Q: What is the target?

A: It is a metal-dependent phosphohydrolase, an HD subdomain protein, or possibly one domain of it. Every structure and outcome discussed here is computed, and none rests on measured binding.

Q: The target sequence is: MDIKELLIWASQQAEIYVSPLGNRWLHVQSVVEKAREIGSVFNEEDRCYLIAAAYLHDIAYAPDLQRTGFHPIDGAYYLRQQEQERLASLVAYHSEARFEAELRGLSQELHQFEPEHSPVADALIYCDMMTNSKGDRVSFSERLADIYRRYDKNHIVSKAIHQAEPFLAEAVRRTEQRLTIHK

The starting design, a 67-residue minibinder, is: MSPFDRSLRRRLRARFKTRAERRYWARMFLREAQHGQIDPEYVRRALVALLGDDDQPLLDELLDALD

Where does it sit on the target?

A: The site includes the target's Pro20 to Arg24, then Tyr61, Pro63, Asp64 and the loop from Gln66 to Gly69, along with Arg150, Tyr151 and His155. Each variant is compared with the parent sequence, meaning the best design up to that point.

Q: The binder's Met28, in helix 2, only grazes the target's Gly69. Does M28F strengthen predicted binding?

A: Yes, by a large margin, and this variant becomes the parent sequence. Phe28 rests against Gly69, although the binder's Glu32 loses its hydrogen bond to the target's Gln66. Glycine leaves the backbone exposed, and a flat ring probably covers that surface better than a flexible methionine.

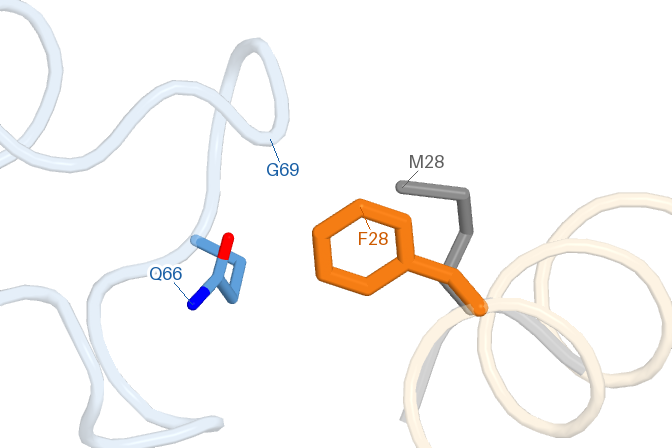
M28F is shown near the target's Gln66 and Gly69, with the old side chain gray, the new one orange and target residues blue. Each close-up shows one of several predicted models, with close polar atoms joined by dashes; a bond that most other predictions lack is treated as absent in the text.

Q: The binder's loop residue Asp39 makes a backbone-to-backbone hydrogen bond with the target's Leu21 and lies against Leu21 and Gly22. Its Ala46, in helix 3, just brushes the target's Pro63. Quick check on D39L with A46D: gain, loss, or wash?

A: A large predicted loss, so the parent sequence stays. The binder cannot be placed reliably, which leaves no new contacts to describe. Leucine may unsettle the loop, or aspartate may put a charge too near a nonpolar proline, but the two effects cannot be separated.

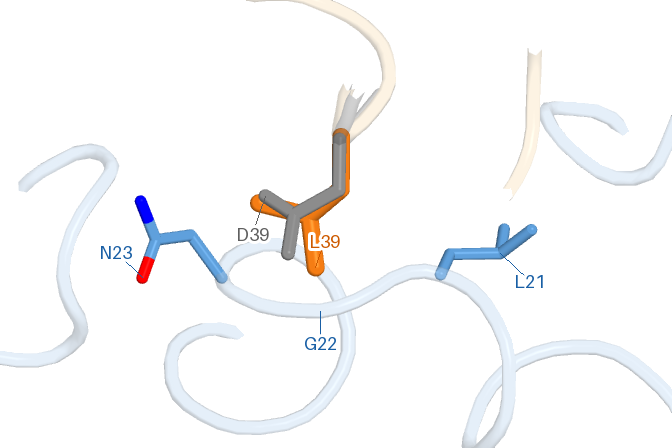
D39L is shown near the target's Leu21, Gly22 and Asn23, with the variant laid onto the earlier design's pose.

Q: In binder helix 2, Phe29 touches the target's Pro63 and Gln66, while Arg31 has no lasting contact. What's the effect of F29I with R31E?

A: Positive, in the prediction, and both changes are carried forward. Ile29 touches only Pro63, and Glu31 also finds no steady partner. The binder's Phe28 now reaches the target's Gln66, while its Arg15 loses a hydrogen bond to the backbone of the target's Asp64. The smaller isoleucine may let the neighbouring ring settle, though the charge reversal could also contribute.

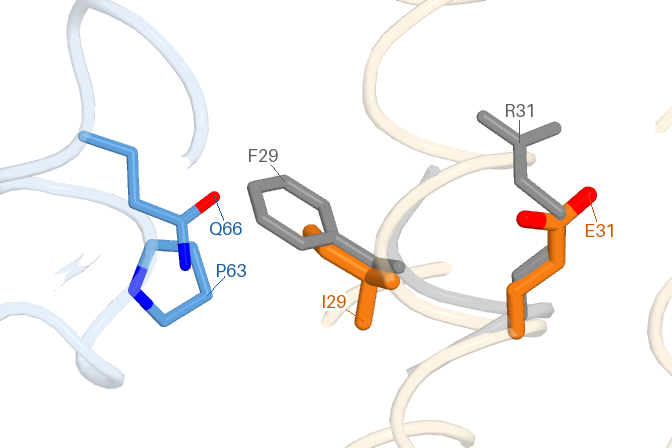
F29I and R31E are shown with the target's Pro63 and Gln66.

Q: Ile38, in the binder's loop, leans on the target's Leu21. Can you tell me whether I38L improves or worsens binding?

A: Neither; the prediction looks neutral, and Ile38 stays. Leu38 touches the target's Leu21 and Tyr61, and the binder's Arg15 meets the target's Asp64, but the backbone hydrogen bond from the binder's Asp39 to Leu21 disappears. These gains and losses may simply cancel.

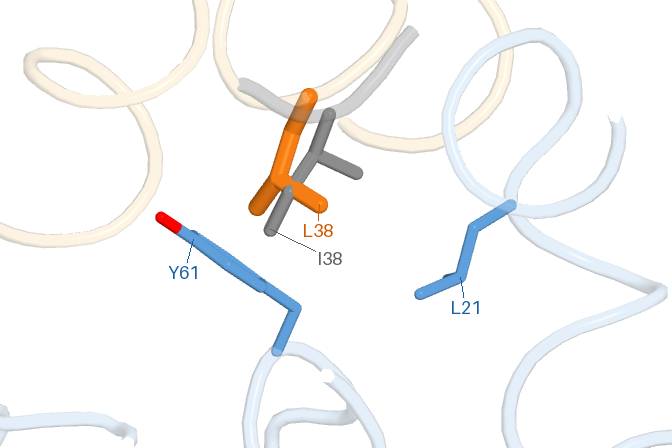
I38L is shown beside the target's Leu21 and Tyr61.

Q: His35, in binder helix 2, hydrogen-bonds through its backbone to the target's Arg150 and sits against the target's Tyr151. Does H35S strengthen binding?

A: No, predicted binding gets much weaker, and the change is dropped. Ser35 hardly reaches either residue. The binder's Gln37 gains a hydrogen bond to the target's Tyr61, while its Asp39 loses contact with the target's Asn23. Serine probably cannot reproduce the fit of the histidine ring against tyrosine.

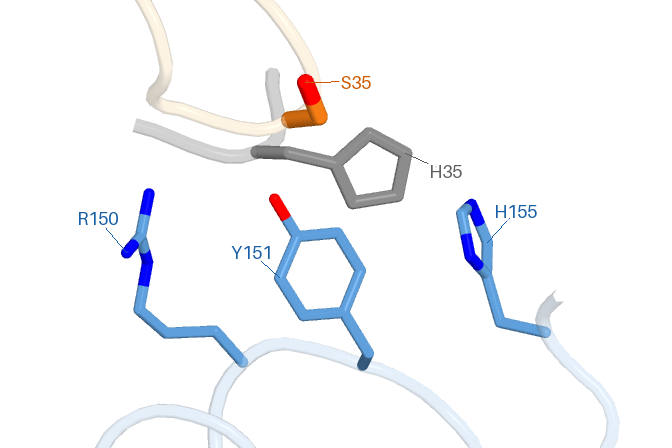
H35S is shown with the target's Arg150, Tyr151 and His155.

Q: The binder's loop residue Gln37 hydrogen-bonds to the target's Arg24 and Tyr151, also holds Arg24 through its backbone, and touches Tyr61. Is Q37E a gain, a loss, or a wash?

A: A predicted gain, and it joins the parent sequence. Glu37 keeps the backbone bond, the hydrogen bond to Tyr151 and the Tyr61 contact. It also lies against Tyr151 and forms salt bridges with the target's Arg24 and Arg150. Glutamate has nearly the shape of glutamine, so the benefit likely comes from placing a negative charge between the arginines.

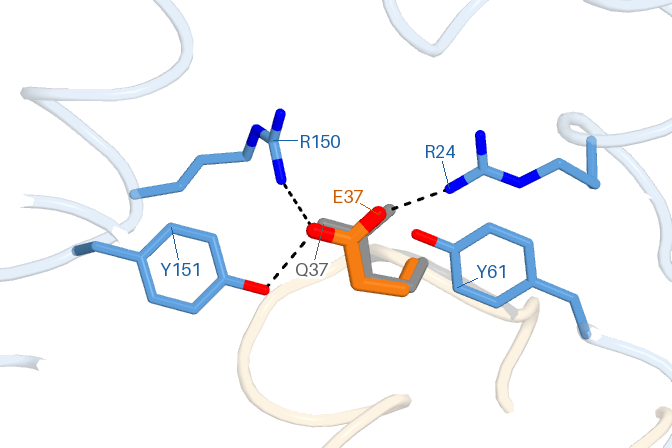
Q37E is shown among the target's Arg24, Tyr61, Arg150 and Tyr151.

Q: With the binder's Glu37 now engaging those arginines and tyrosines, what's the effect of E37V?

A: Negative, as modelled, so Glu37 stays. Val37 retains the backbone bond to the target's Arg24 and the contact with Tyr61, but loses the salt bridges and the hold on Tyr151. The binder's Glu32 also parts from Tyr61. A short, nonpolar side chain apparently leaves this charged patch poorly matched.

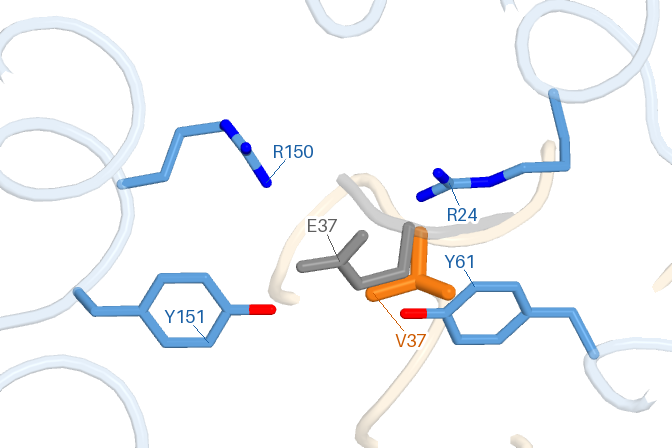
E37V is shown with the target's Arg24, Tyr61, Arg150 and Tyr151.

Q: Arg15, in binder helix 1, hydrogen-bonds to the backbone of the target's Gln66. Phe16, in the following loop, skims the target's Pro63 and Gln66. Does R15N with F16Q improve or worsen binding?

A: It greatly worsens predicted binding, and neither change is kept. No dependable bound arrangement emerges. Asparagine may be too short to reach the target's backbone, or the phenylalanine may support the binder's own fold. Either change could be responsible.

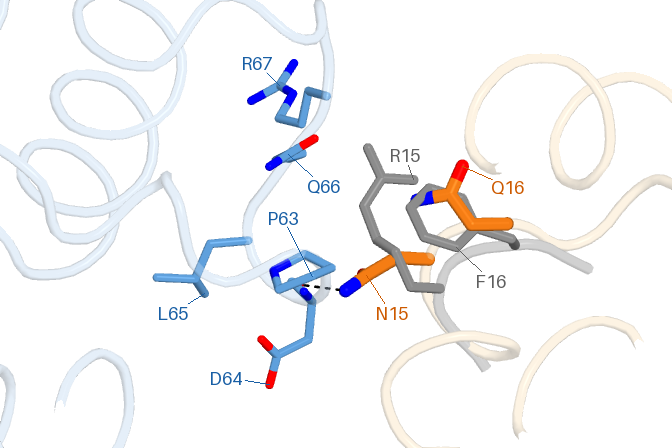
R15N and F16Q are shown with the target's Pro63, Asp64, Leu65, Gln66 and Arg67.

Q: Leu12, in binder helix 1, contacts the target's Pro63 and Asp64. Trp25, in binder helix 2, covers the target's Gln66, Arg67 and Gly69. Does L12F with W25F strengthen binding?

A: No, binding is expected to be far weaker, so the parent sequence stands. Phe12 touches only Pro63, and Phe25 meets Pro63 and Gln66, leaving Arg67 and Gly69. The binder's Glu32 loses its links to the target's Tyr61 and Gln66. The smaller ring at 25 may cover the loop poorly, or added bulk at 12 may shift the binder.

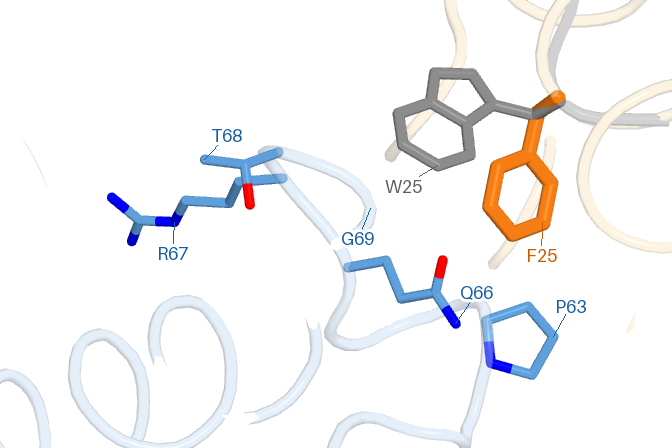
W25F is shown with the target's Pro63, Gln66, Arg67, Thr68 and Gly69.

Q: Back to the binder's Arg15 and its bond to the backbone of the target's Gln66. Quick check on R15Q: gain, loss, or wash?

A: A predicted wash, and Arg15 is retained. Gln15 makes the same hydrogen bond and also touches the target's Asp64. This suggests that a sufficiently long hydrogen-bond donor serves here even without a positive charge.

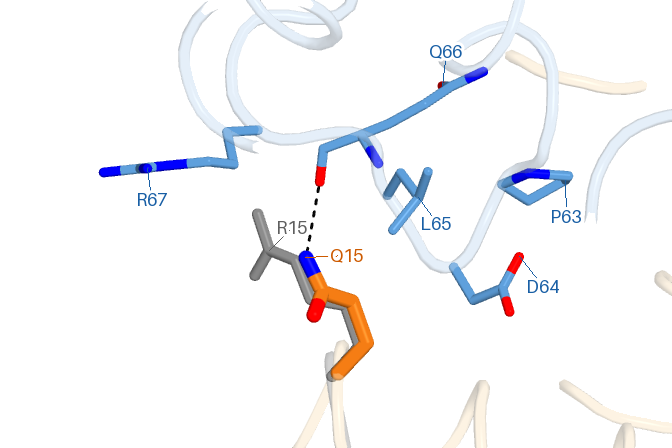
R15Q is shown beside the target's Pro63, Asp64, Leu65, Gln66 and Arg67.

Q: The binder's His35 still has its backbone bond to the target's Arg150 and its contact with Tyr151. What does H35R do to binding?

A: Negative, strongly so in the prediction, and it is set aside. Arg35 touches Tyr151 but loses the backbone bond, and the binder's Asp39 slips from the target's Gly22. A long, positive side chain plausibly fits badly beside the target's Arg150.

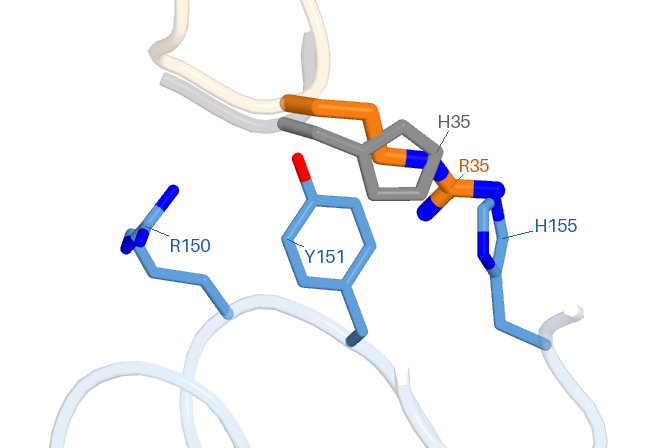
H35R is shown near the target's Arg150, Tyr151 and His155.

Q: Arg11, in binder helix 1, forms a salt bridge with the target's Asp64, while the binder's His35 meets the target's Arg150 and Tyr151. Can you tell me whether R11F with H35N improves or worsens binding?

A: It worsens computed binding sharply, and both changes are dropped. The binder's position becomes too uncertain to assign contacts. Phenylalanine cannot form the salt bridge and asparagine lacks histidine's ring, so either or both may matter.

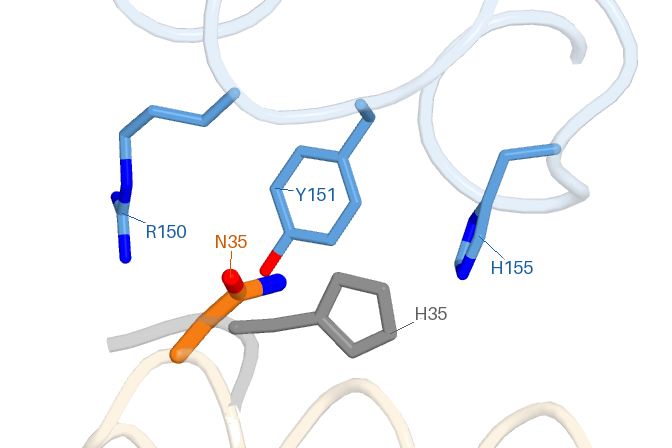
H35N is shown with the target's Arg150, Tyr151 and His155.

Q: H35I puts a nonpolar side chain where the binder's histidine meets the target's Arg150 and Tyr151. Does it strengthen binding?

A: No, modelled binding gets much weaker, and His35 stays. Ile35 keeps both the backbone bond and the Tyr151 contact, so its own contacts do not explain the result. The binder's Glu32 does lose its hold on the target's Tyr61 and Gln66, which hints that the branched side chain shifts helix 2.

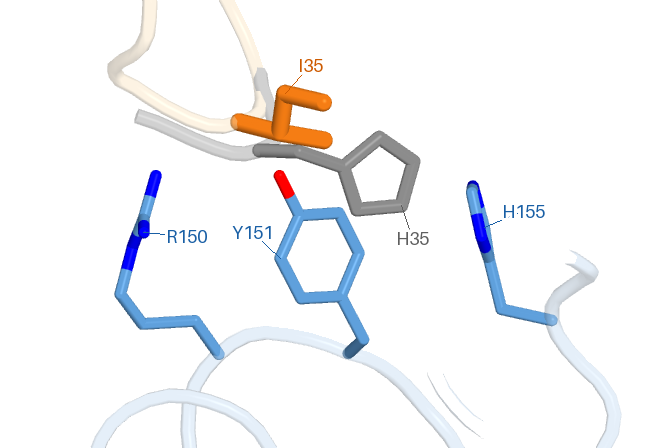
H35I is shown beside the target's Arg150, Tyr151 and His155.

Q: In binder helix 2, Glu32 rests on the target's Tyr61 and hydrogen-bonds to Gln66, a turn away from where His35 meets the target's Arg150 and Tyr151. Is E32M with H35S a gain, a loss, or a wash?

A: A predicted loss, leaving the parent sequence unchanged. Met32 keeps the Tyr61 contact without the hydrogen bond, and Ser35 has no stable contact. The binder's Glu37 loses its Arg150 salt bridge and its packing against Tyr151, and its Asp39 leaves the target's Gly22. Serine is a likely contributor, since it hurts on its own. That larger drop involves a different parent sequence, so it does not show that methionine helps.

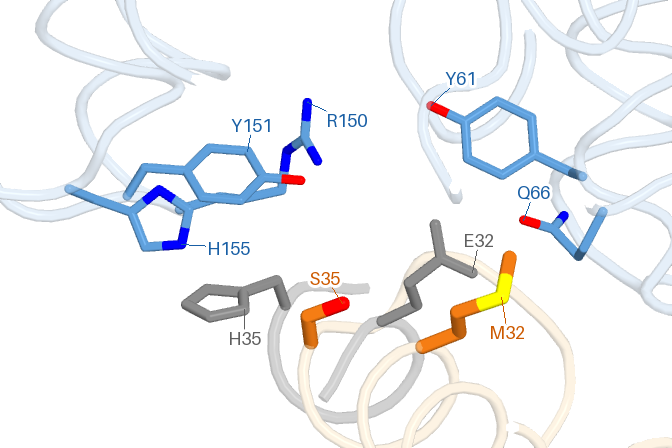
E32M and H35S are shown with the target's Tyr61, Gln66, Arg150, Tyr151 and His155.

Q: H35Q keeps a polar side chain where the binder's His35 engages the target's Arg150 and Tyr151. What's the effect?

A: Negative, with a large predicted drop, so it is not kept. Gln35 touches Tyr151 but lacks the backbone bond to Arg150. Polarity alone seems unable to replace the histidine ring.

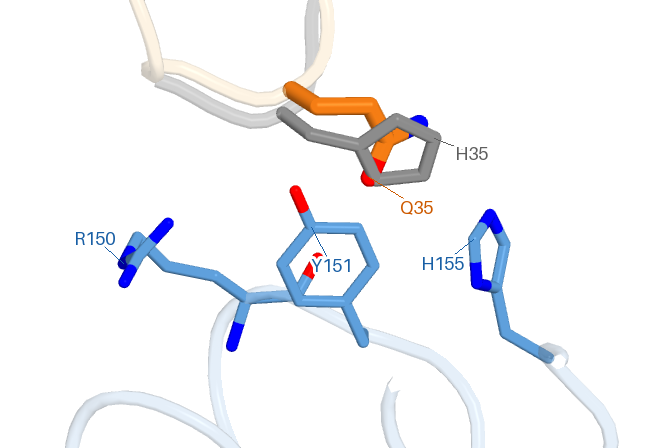
H35Q is shown near the target's Arg150, Tyr151 and His155.

Q: Which design comes out best overall?

A: The one carrying M28F, F29I, R31E and Q37E. It is predicted to bind far better than the starting design, and its interface is modelled with confidence.

Its sequence is: MSPFDRSLRRRLRARFKTRAERRYWARFILEEAQHGEIDPEYVRRALVALLGDDDQPLLDELLDALD

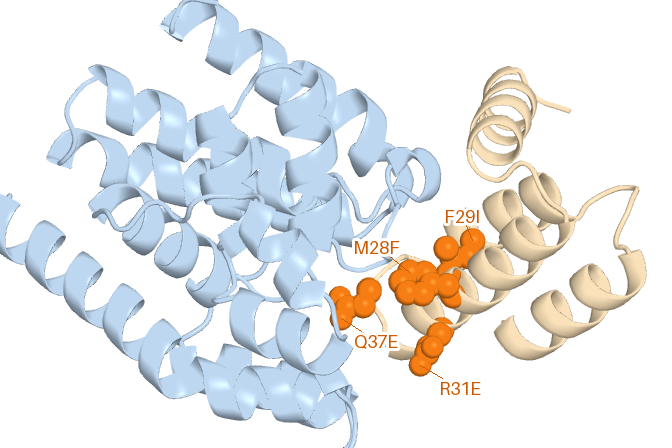
The whole final complex is shown with the target pale blue, the binder pale orange and the side chains that differ from the start as orange spheres.

Q: What does this target want from a binder?

A: The predictions favor an aromatic ring at binder position 28, over the target's Gln66 and Gly69, and glutamate at 37, between the target's Arg24 and Arg150. They also favor histidine at 35, against the target's Tyr151, where serine, arginine, isoleucine and glutamine each do far worse. Isoleucine at 29, on the target's Pro63, and glutamate at 31 are supported only as a pair.

Around these, the favored design keeps its Arg11 paired with the target's Asp64, and its Leu12, Trp25 and Glu32 along the target's Tyr61 to Gly69 stretch. Its Asp39 bonds to the backbone of the target's Leu21. These binder residues change only alongside others, so their individual importance is uncertain. The binder's Phe4 and Tyr42 cover the target's Pro20 but are untested.

The predictions tolerate glutamine at binder position 15 and leucine at 38. They weigh against replacing His35, putting a small nonpolar residue at 37, and the paired changes that disturb the contacts of the binder's Arg11, Leu12, Arg15, Trp25 or Asp39.